The target is a glutathione peroxidase from Pancrustacea, possibly a single domain of the protein.

Target sequence: MATDCPNPVNPKEAKSIYEFSAKNIQGELISLDKYKGHVCIIVNVASQCGYAKNHYAELTELYDQYESSKGLKILAFPCNQFGGQEPGDGTEICSFVSKKNIKFDMYEKINVNGNEAHPLWVYLKHKQGGSLGDFIKWNFTKFIIDKNGQPVARDGPSVSPKELIKKLEKYW

The site consists almost entirely of loops, and the binder is a 74-residue minibinder.

Starting binder sequence: QFSKKDKKLFAKFLEKIQKAYALEGEERQKFIDKQGKLMKILMTDEQEKQFKEIFKEEGLPSDLLDKILERRHQ

A model of the two together, with the target as the first chain:
């Protein structure tokens, strides 16, 4: 039985990321319980951001190195809220993904802050806040999720994906 | 670590600056002018220094902040 459960009414009260669903870049609704038993990186992305080239390259390198050996999954959510640096629609974002040969999981463009924030991101921010509060501060904010669906770390754009390796080692 | 008062102050301005990147032309200039005046009233020079360090530490672009701070000091 395929169970695409609706997102929790009270996202901050969820027990794991596995209670959430999001549309992938093809528009298909995906239940995040598919990631049970996998360490994940969840990241908001923007193709026109100055951080994009290095981040996409390093995320791809992490995926290539650790997906098969350690079960790493990477969930990338396009977001236009920071500098308007992801203005394209789903077709344009899919073209970008194809040109870059992105092999990890690309999701729909969403909001991460404000009243229209995707419920998953409300949950992530609640579990891993920042020094000035829980709101997302820029593009390429990365959350590490353990094998039980728990957000265990959060890093902003100044921390590159390869710098996450030491943190990931705690959770394999 | 920042006091609760400073965290609240900095978060308020940061959120406004993030949203302001969607503004263009006259609306952006009005925003810059308003925030410069508010920061002059509400921030000490030490708080300004700390706020600038947050942008550096978080990896945030500082171009809009720089324009706001030019207005704060005019």
């Amino acid at each position: 039985m395929a169970t695409d459960c609706p997102n929790p009414v009270n996202p901050k009260e969820a027990k794991s990321i596995y209670e959430f669903s999001a549309k992938n870049i093809q528009g298909e609704l995906i239940s995040l319980d598919k990631y049970k038993g996998h360490v994940c990186i969840i990241v908001n992305v923007a193709s026109q951001c100055g951080y994009a080239k290095n981040h996409y390259a390093e995320l791809t390198e992490l995926y290539d190195q650790y997906e098969s050996s350690k079960g790493l999954k990477i969930l990338a959510f396009p977001c236009n809220q920071f500098g308007g640096q992801e203005p394209g629609d789903g077709t344009e974002i899919c073209s970008f993904v194809s040109k870059k040969n992105i092999k990890f999981d690309m999701y729909e463009k969403i909001n991460v802050n404000g009243n229209e924030a995707h419920p998953l991101w409300v949950y992530l921010k609640h579990k891993q806040g920042g020094s000035l509060g829980d709101f997302i501060k820029w593009n390429f904010t990365k959350f590490i999720i353990d094998k039980n669906g728990q957000p265990v770390a959060r890093d902003g754009p100044s921390v590159s994906p390869k710098e996450l390796i030491k943190k990931l080692e705690k959770y394999w | 670590q920042f006091s609760k008062k400073d965290k609240k102050l900095f978060a308020k301005f940061l959120e406004k600056i993030q949203k302001a990147y969607a503004l263009e032309g006259e609306e952006r200039q009005k925003f810059i002018d308003k925030q410069g005046k508010l920061m002059k009233i509400l921030m000490t020079d030490e708080q300004e220094k700390q706020f600038k360090e947050i942008f550096k530490e978080e990896g945030l672009p500082s171009d809009l902040l720089d324009k706001i701070l030019e207005r704060r000091h005019q």

The binder's first and third helices and nearby loops face a target stretch bearing Leu132, Phe135, Lys137 and Trp138, flanked by Tyr51, Phe82, Gly83 and Ser158. All structures and changes in binding here come from prediction, not measurement. Each round alters the current lead, initially the starting design. Replaced residues are the binder's, and the residues they touch are the target's.

## Round 1

Problem: Pro61, in a binder loop, rests against target Trp138. What does P61D do?

Solution: Predicted binding is weaker, and the lead stays. Asp61 makes no lasting contact with the target. A small carboxylate probably suits the tryptophan's aromatic face less well than proline's nonpolar ring.

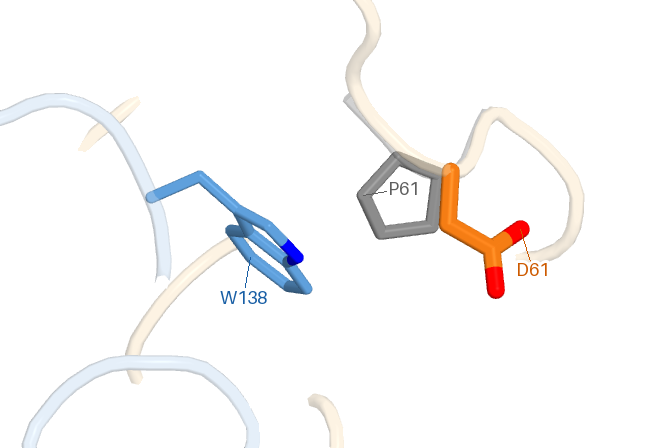
P61D beside Trp138, with the old side chain gray, the new one orange and target residues blue. Here and below, any dashes link polar atoms that lie close in one sampled model; the text goes by what most predictions agree on, which may be fewer bonds.

## Round 2

Problem: In helix 1, Lys7 grazes target Ser131 and Leu132, while Gln18 touches Phe82 and Lys137 and hydrogen-bonds to the latter's backbone. In helix 3, Glu57's backbone bonds to Ser158, and Glu58 lies against Lys137. How does K7R + Q18R + E57R + E58S fare?

Solution: The set is predicted to be very damaging and is dropped. No reliable pose emerges. Added positive charge near target Lys137 may contribute, but no replacement can be singled out.

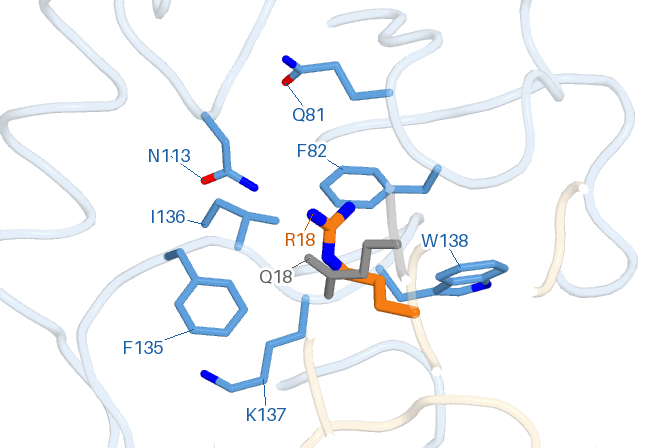
Q18R with target Gln81, Phe82, Lys137 and Trp138.

## Round 3

Problem: Ala11, in helix 1, touches target Phe135. What follows from A11Q?

Solution: It is predicted to be tolerated, with no clear gain, so Ala11 stays. Gln11 still meets Phe135, suggesting room for a longer side chain. Binder Gln18 gains a backbone bond with Gly83 but stops packing against Lys137; Glu58 gains a hydrogen bond to Ser131, while Glu57 loses its bond to Ser158. These shifts may cancel.

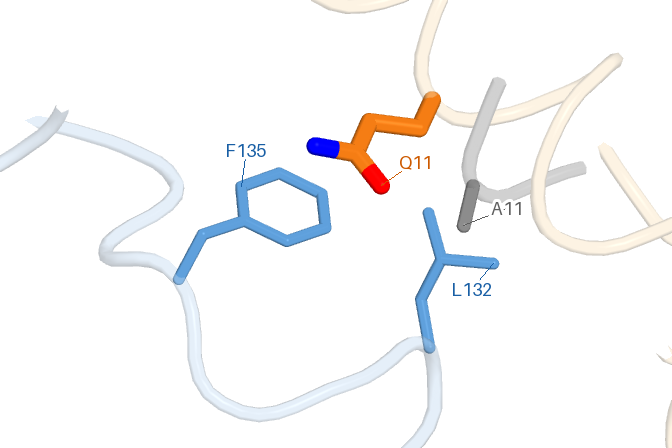
A11Q with target Leu132 and Phe135.

## Round 4

Problem: Leu14, in helix 1, contacts target Phe135 and Lys137. Glu57 bonds to Ser158, Glu58 meets Lys137, and Pro61 meets Trp138. What about L14W + E57S + E58H + P61I?

Solution: Predicted affinity decreases sharply, and the lead is unchanged. The binder cannot be placed with confidence. Tryptophan may crowd the space leucine fills, though the other replacements could equally be responsible.

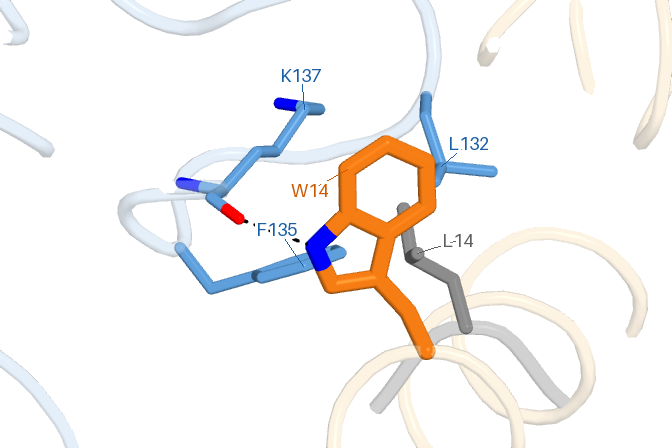
L14W with target Leu132, Phe135 and Lys137.

## Round 5

Problem: Phe2, in the binder's opening loop, lies on target Leu132. Ala11 touches Phe135, Tyr21 in helix 1 covers Gly83 and Trp138, and Glu57 bonds to Ser158. How does F2Y + A11S + Y21W + E57A compare?

Solution: It is inferior by the score and is set aside. Tyr2 only brushes Leu132, and Ser11 trades Phe135 for a hydrogen bond to Leu132's backbone. Trp21 keeps tyrosine's partners, and Ala57 keeps the Ser158 bond, which needs only backbone. Reduced nonpolar contact at positions 2 and 11 is a plausible cause.

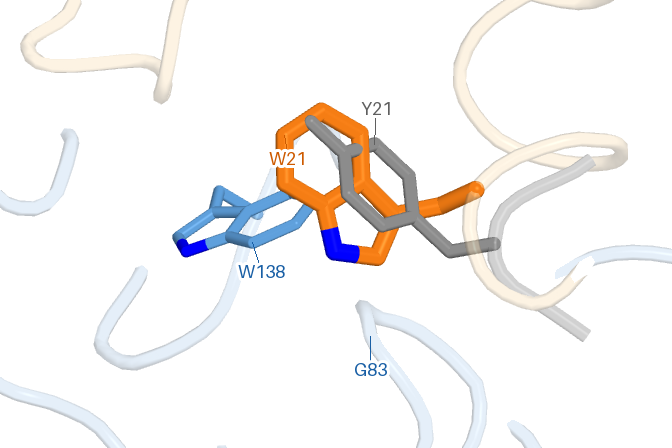
Y21W with target Gly83 and Trp138.

## Round 6

Problem: Leu14 meets target Phe135 and Lys137, and Tyr21 meets Gly83 and Trp138. Ile54, in helix 3, touches Leu132, while Leu60, in the following loop, touches Lys137 and Trp138. What comes of L14N + Y21W + I54T + L60F?

Solution: The set is predicted to destabilize the complex greatly and is discarded. No dependable arrangement is found. Polar groups at 14 and 54, or extra bulk at 21 and 60, could disrupt the nonpolar packing.

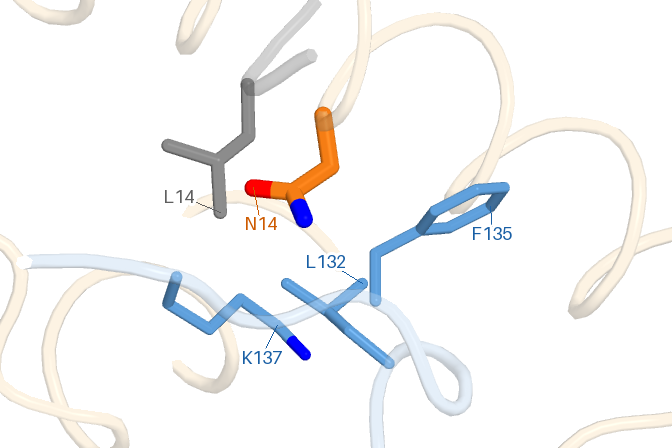
L14N with target Leu132, Phe135 and Lys137.

## Round 7

Problem: Lys7 skims target Ser131 and Leu132, and Leu14 contacts Phe135 and Lys137. In the loop after helix 3, Gly59's backbone hydrogen-bonds to Tyr51, and Pro61 meets Trp138. What does K7L + L14W + G59N + P61F do?

Solution: Predicted binding is much weaker, so the lead holds. The pose is too uncertain to interpret. Glycine and proline have unusual backbone preferences, so replacing both may reshape the loop.

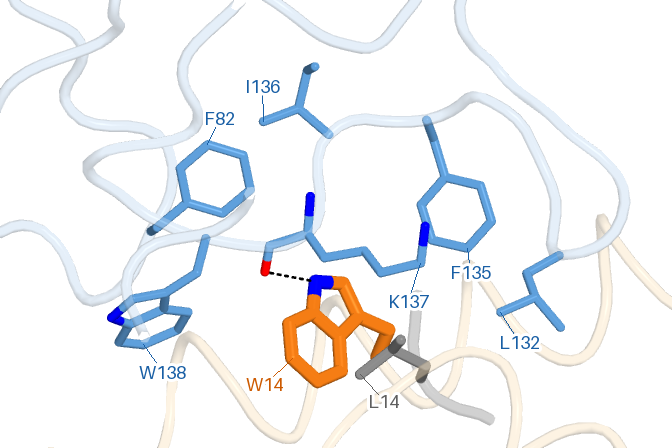
L14W with target Phe82, Phe135, Lys137 and Trp138.

## Round 8

Problem: Lys7 lightly touches target Ser131 and Leu132, Tyr21 covers Gly83 and Trp138, Glu58 meets Lys137, and Pro61 meets Trp138. How does K7M + Y21H + E58V + P61K fare?

Solution: It is far inferior by the score and is not kept. Without a trustworthy pose the cause stays open, although the set alters partners of both Lys137 and Trp138.

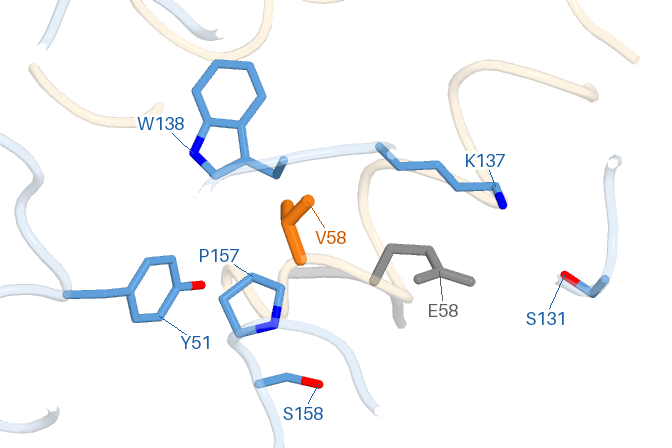
E58V with target Tyr51, Lys137, Trp138 and Ser158.

## Round 9

Problem: Lys7 has only glancing contact with target Ser131 and Leu132. What happens with K7E alone?

Solution: Predicted affinity decreases, and Lys7 remains. Glu7 sits loosely by target Gly133, Asp134 and Phe135. Repulsion from Asp134 may explain why such a peripheral position matters.

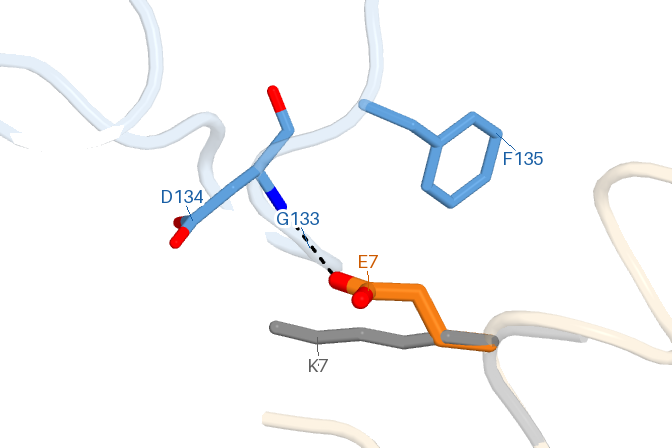
K7E with target Gly133, Asp134 and Phe135, the old binder overlaid on the new pose.

## Round 10

Problem: Phe2 and Ile54 both contact target Leu132, and Ala11 touches Phe135. Gln18 meets Phe82 and Lys137, bonding to the lysine's backbone. What results from F2E + A11K + Q18N + I54V?

Solution: The set is predicted to be highly advantageous and becomes the current lead. Glu2 lies against Ser131 and Leu132 and hydrogen-bonds to Leu132's backbone. Lys11 keeps Phe135, Asn18 keeps only Phe82, and Val54 reaches Ser131, Leu132 and Lys137. Elsewhere in the binder, Phe10 gains Phe135 and Lys137, Gln50 gains Leu132, and Leu14 loses Phe135. Shorter side chains at 18 and 54 may let the target loop settle between the helices, but the credit belongs to the whole set.

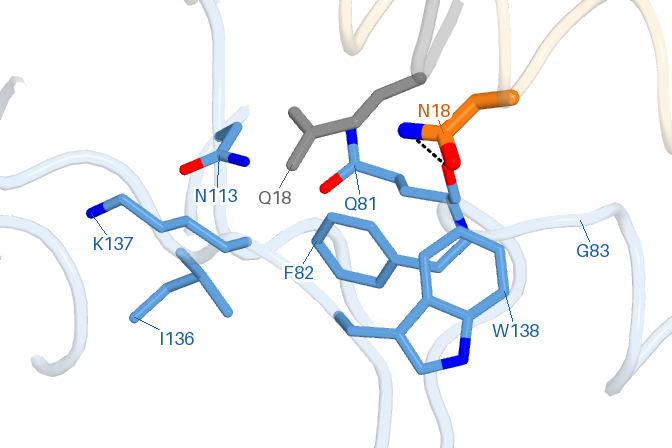
Q18N with target Phe82, Gly83, Lys137 and Trp138.

## Round 11

Problem: Leu14 now touches target Lys137, and Ala22, just past helix 1, has no stable partner. Val54 meets Ser131, Leu132 and Lys137, and Gly59 bonds to Tyr51. What about L14F + A22G + V54S + G59R?

Solution: The set is predicted to be severely damaging, and the round 10 lead stands. No convincing pose appears. Lost nonpolar contact at 54 or crowding at 14 and 59 could be involved.

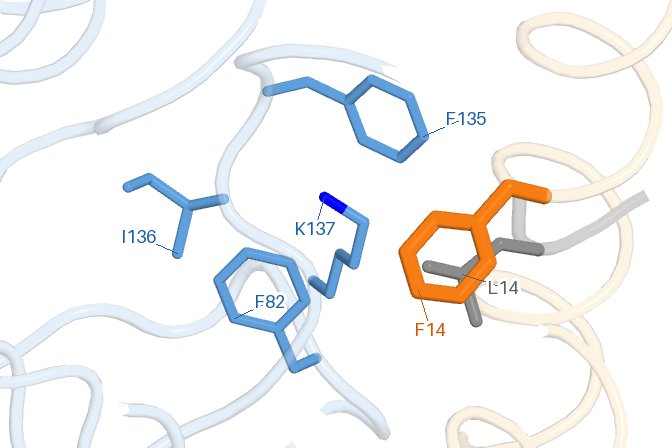
L14F with target Phe82, Phe135 and Lys137, the variant overlaid on the earlier design's pose.

## Round 12

Problem: Glu58 lies along target Lys137, and its backbone hydrogen-bonds with Ser158. What does E58D, which preserves the charge, do?

Solution: Predicted affinity decreases steeply, so Glu58 stays. Asp58 merely grazes Lys137, Pro157 and Ser158, without the hydrogen bonding, and binder Glu2 loses its hold on Ser131 and Leu132. Charge alone seems insufficient: glutamate's extra methylene may supply the needed reach, and aspartate is also less suited to a helix.

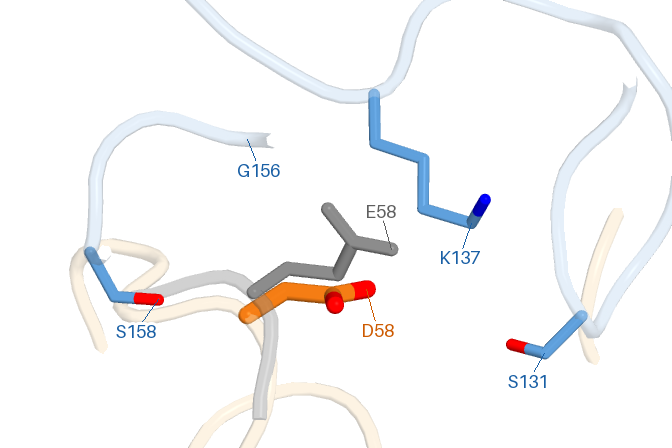
E58D with target Ser131, Lys137, Gly156 and Ser158.

## Round 13

Problem: Ala22, in the loop after helix 1, makes no persistent target contact. How does A22R compare?

Solution: It is predicted to stabilize the complex and is carried into the current lead. Arg22 hydrogen-bonds to target Gln48 and the backbones of Gly83 and Gly84. Its long side chain and donor-rich tip probably reach polar groups that alanine cannot.

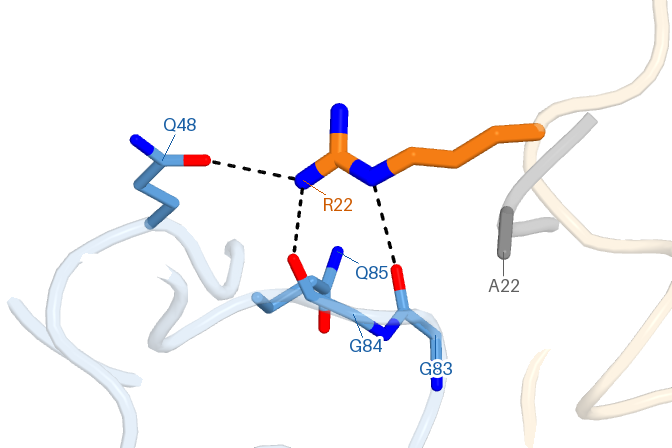
A22R with target Gln48, Gly83, Gly84 and Gln85.

## Round 14

Problem: Lys7 now rests against target Leu132 and Gly133, and Lys11 against Phe135. Glu57 hydrogen-bonds to Ser131 and, through its backbone, Ser158. Pro61 meets Trp138. What follows from K7M + K11Y + E57D + P61A?

Solution: Predicted binding is far weaker, and the lead is retained. The binder's placement is unresolved. Removing positive charge near target Asp134, or shortening residues 57 and 61, might contribute.

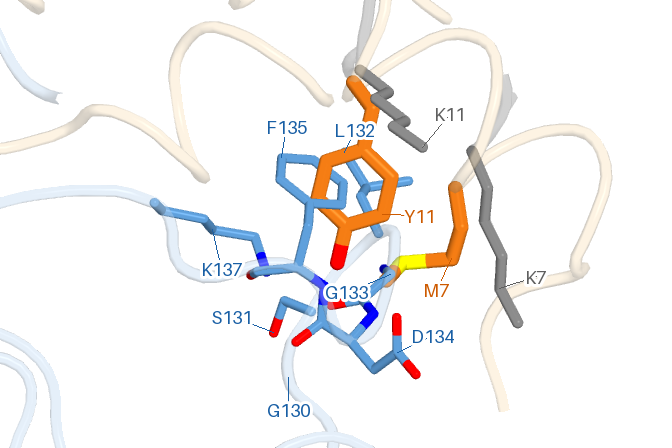
K7M + K11Y with target Leu132, Gly133, Asp134 and Phe135, the variant overlaid on the earlier design's pose.

## Round 15

Problem: Phe10, in helix 1, spans target Leu132, Phe135 and Lys137, and Asn18 touches Phe82 and Trp138. Val54 meets Ser131, Leu132 and Lys137, while Glu58 meets Lys137 and Ser158. How does F10L + N18H + V54N + E58Q fare?

Solution: It is greatly inferior by the score and is dropped. No credible pose is available to explain why, though positions 10, 54 and 58 all border Lys137, whose fit may suffer.

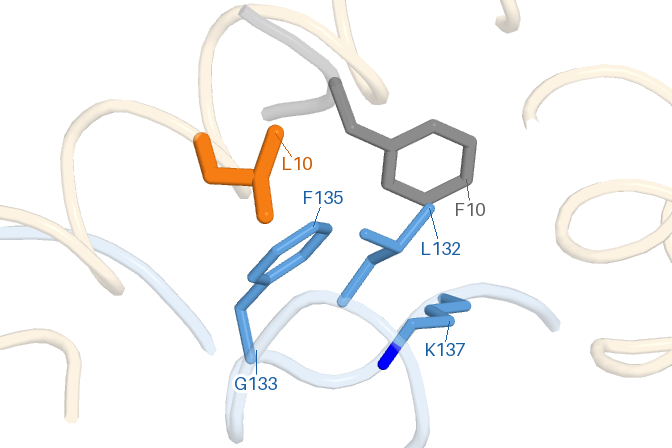
F10L with target Leu132, Gly133, Phe135 and Lys137, the variant overlaid on the earlier design's pose.

## What the predictions favor

The best design is the round 13 lead, carrying F2E + A11K + Q18N + A22R + I54V. Its modelled interface is confident, and its predicted binding is much stronger than the starting design's.

Final binder sequence: QESKKDKKLFKKFLEKINKAYRLEGEERQKFIDKQGKLMKILMTDEQEKQFKEVFKEEGLPSDLLDKILERRHQ

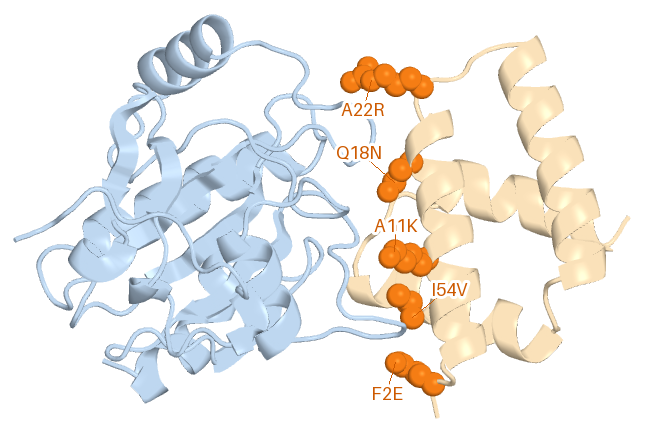
The final complex, with the target pale blue, the binder pale orange and side chains that differ from the start as orange spheres.

The predictions favor nonpolar side chains around target Leu132, Phe135 and the stem of Lys137, supplied by binder Phe10, Leu14, Phe51, Val54 and Leu60. Binder Tyr21, Leu60 and Pro61 cover Trp138. Most of these preferences rest on contacts and combined replacements, as does the support for Glu2, Lys11, Asn18 and Val54.

Single replacements give firmer guidance: a long hydrogen-bond donor at binder position 22 for target Gln48, Gly83 and Gly84, a full-length glutamate at 58 beside Lys137, and proline at 61. Position 11 accepts a longer side chain against Phe135. The binder's backbone at 57 to 59 anchors it to target Ser158 and Tyr51 and appears worth preserving.

The predictions disfavor glutamate at binder position 7 and aspartate at 58 or 61. Every set that replaces Leu14 or Gly59, or makes position 54 polar, also fares much worse, although none isolates the cause.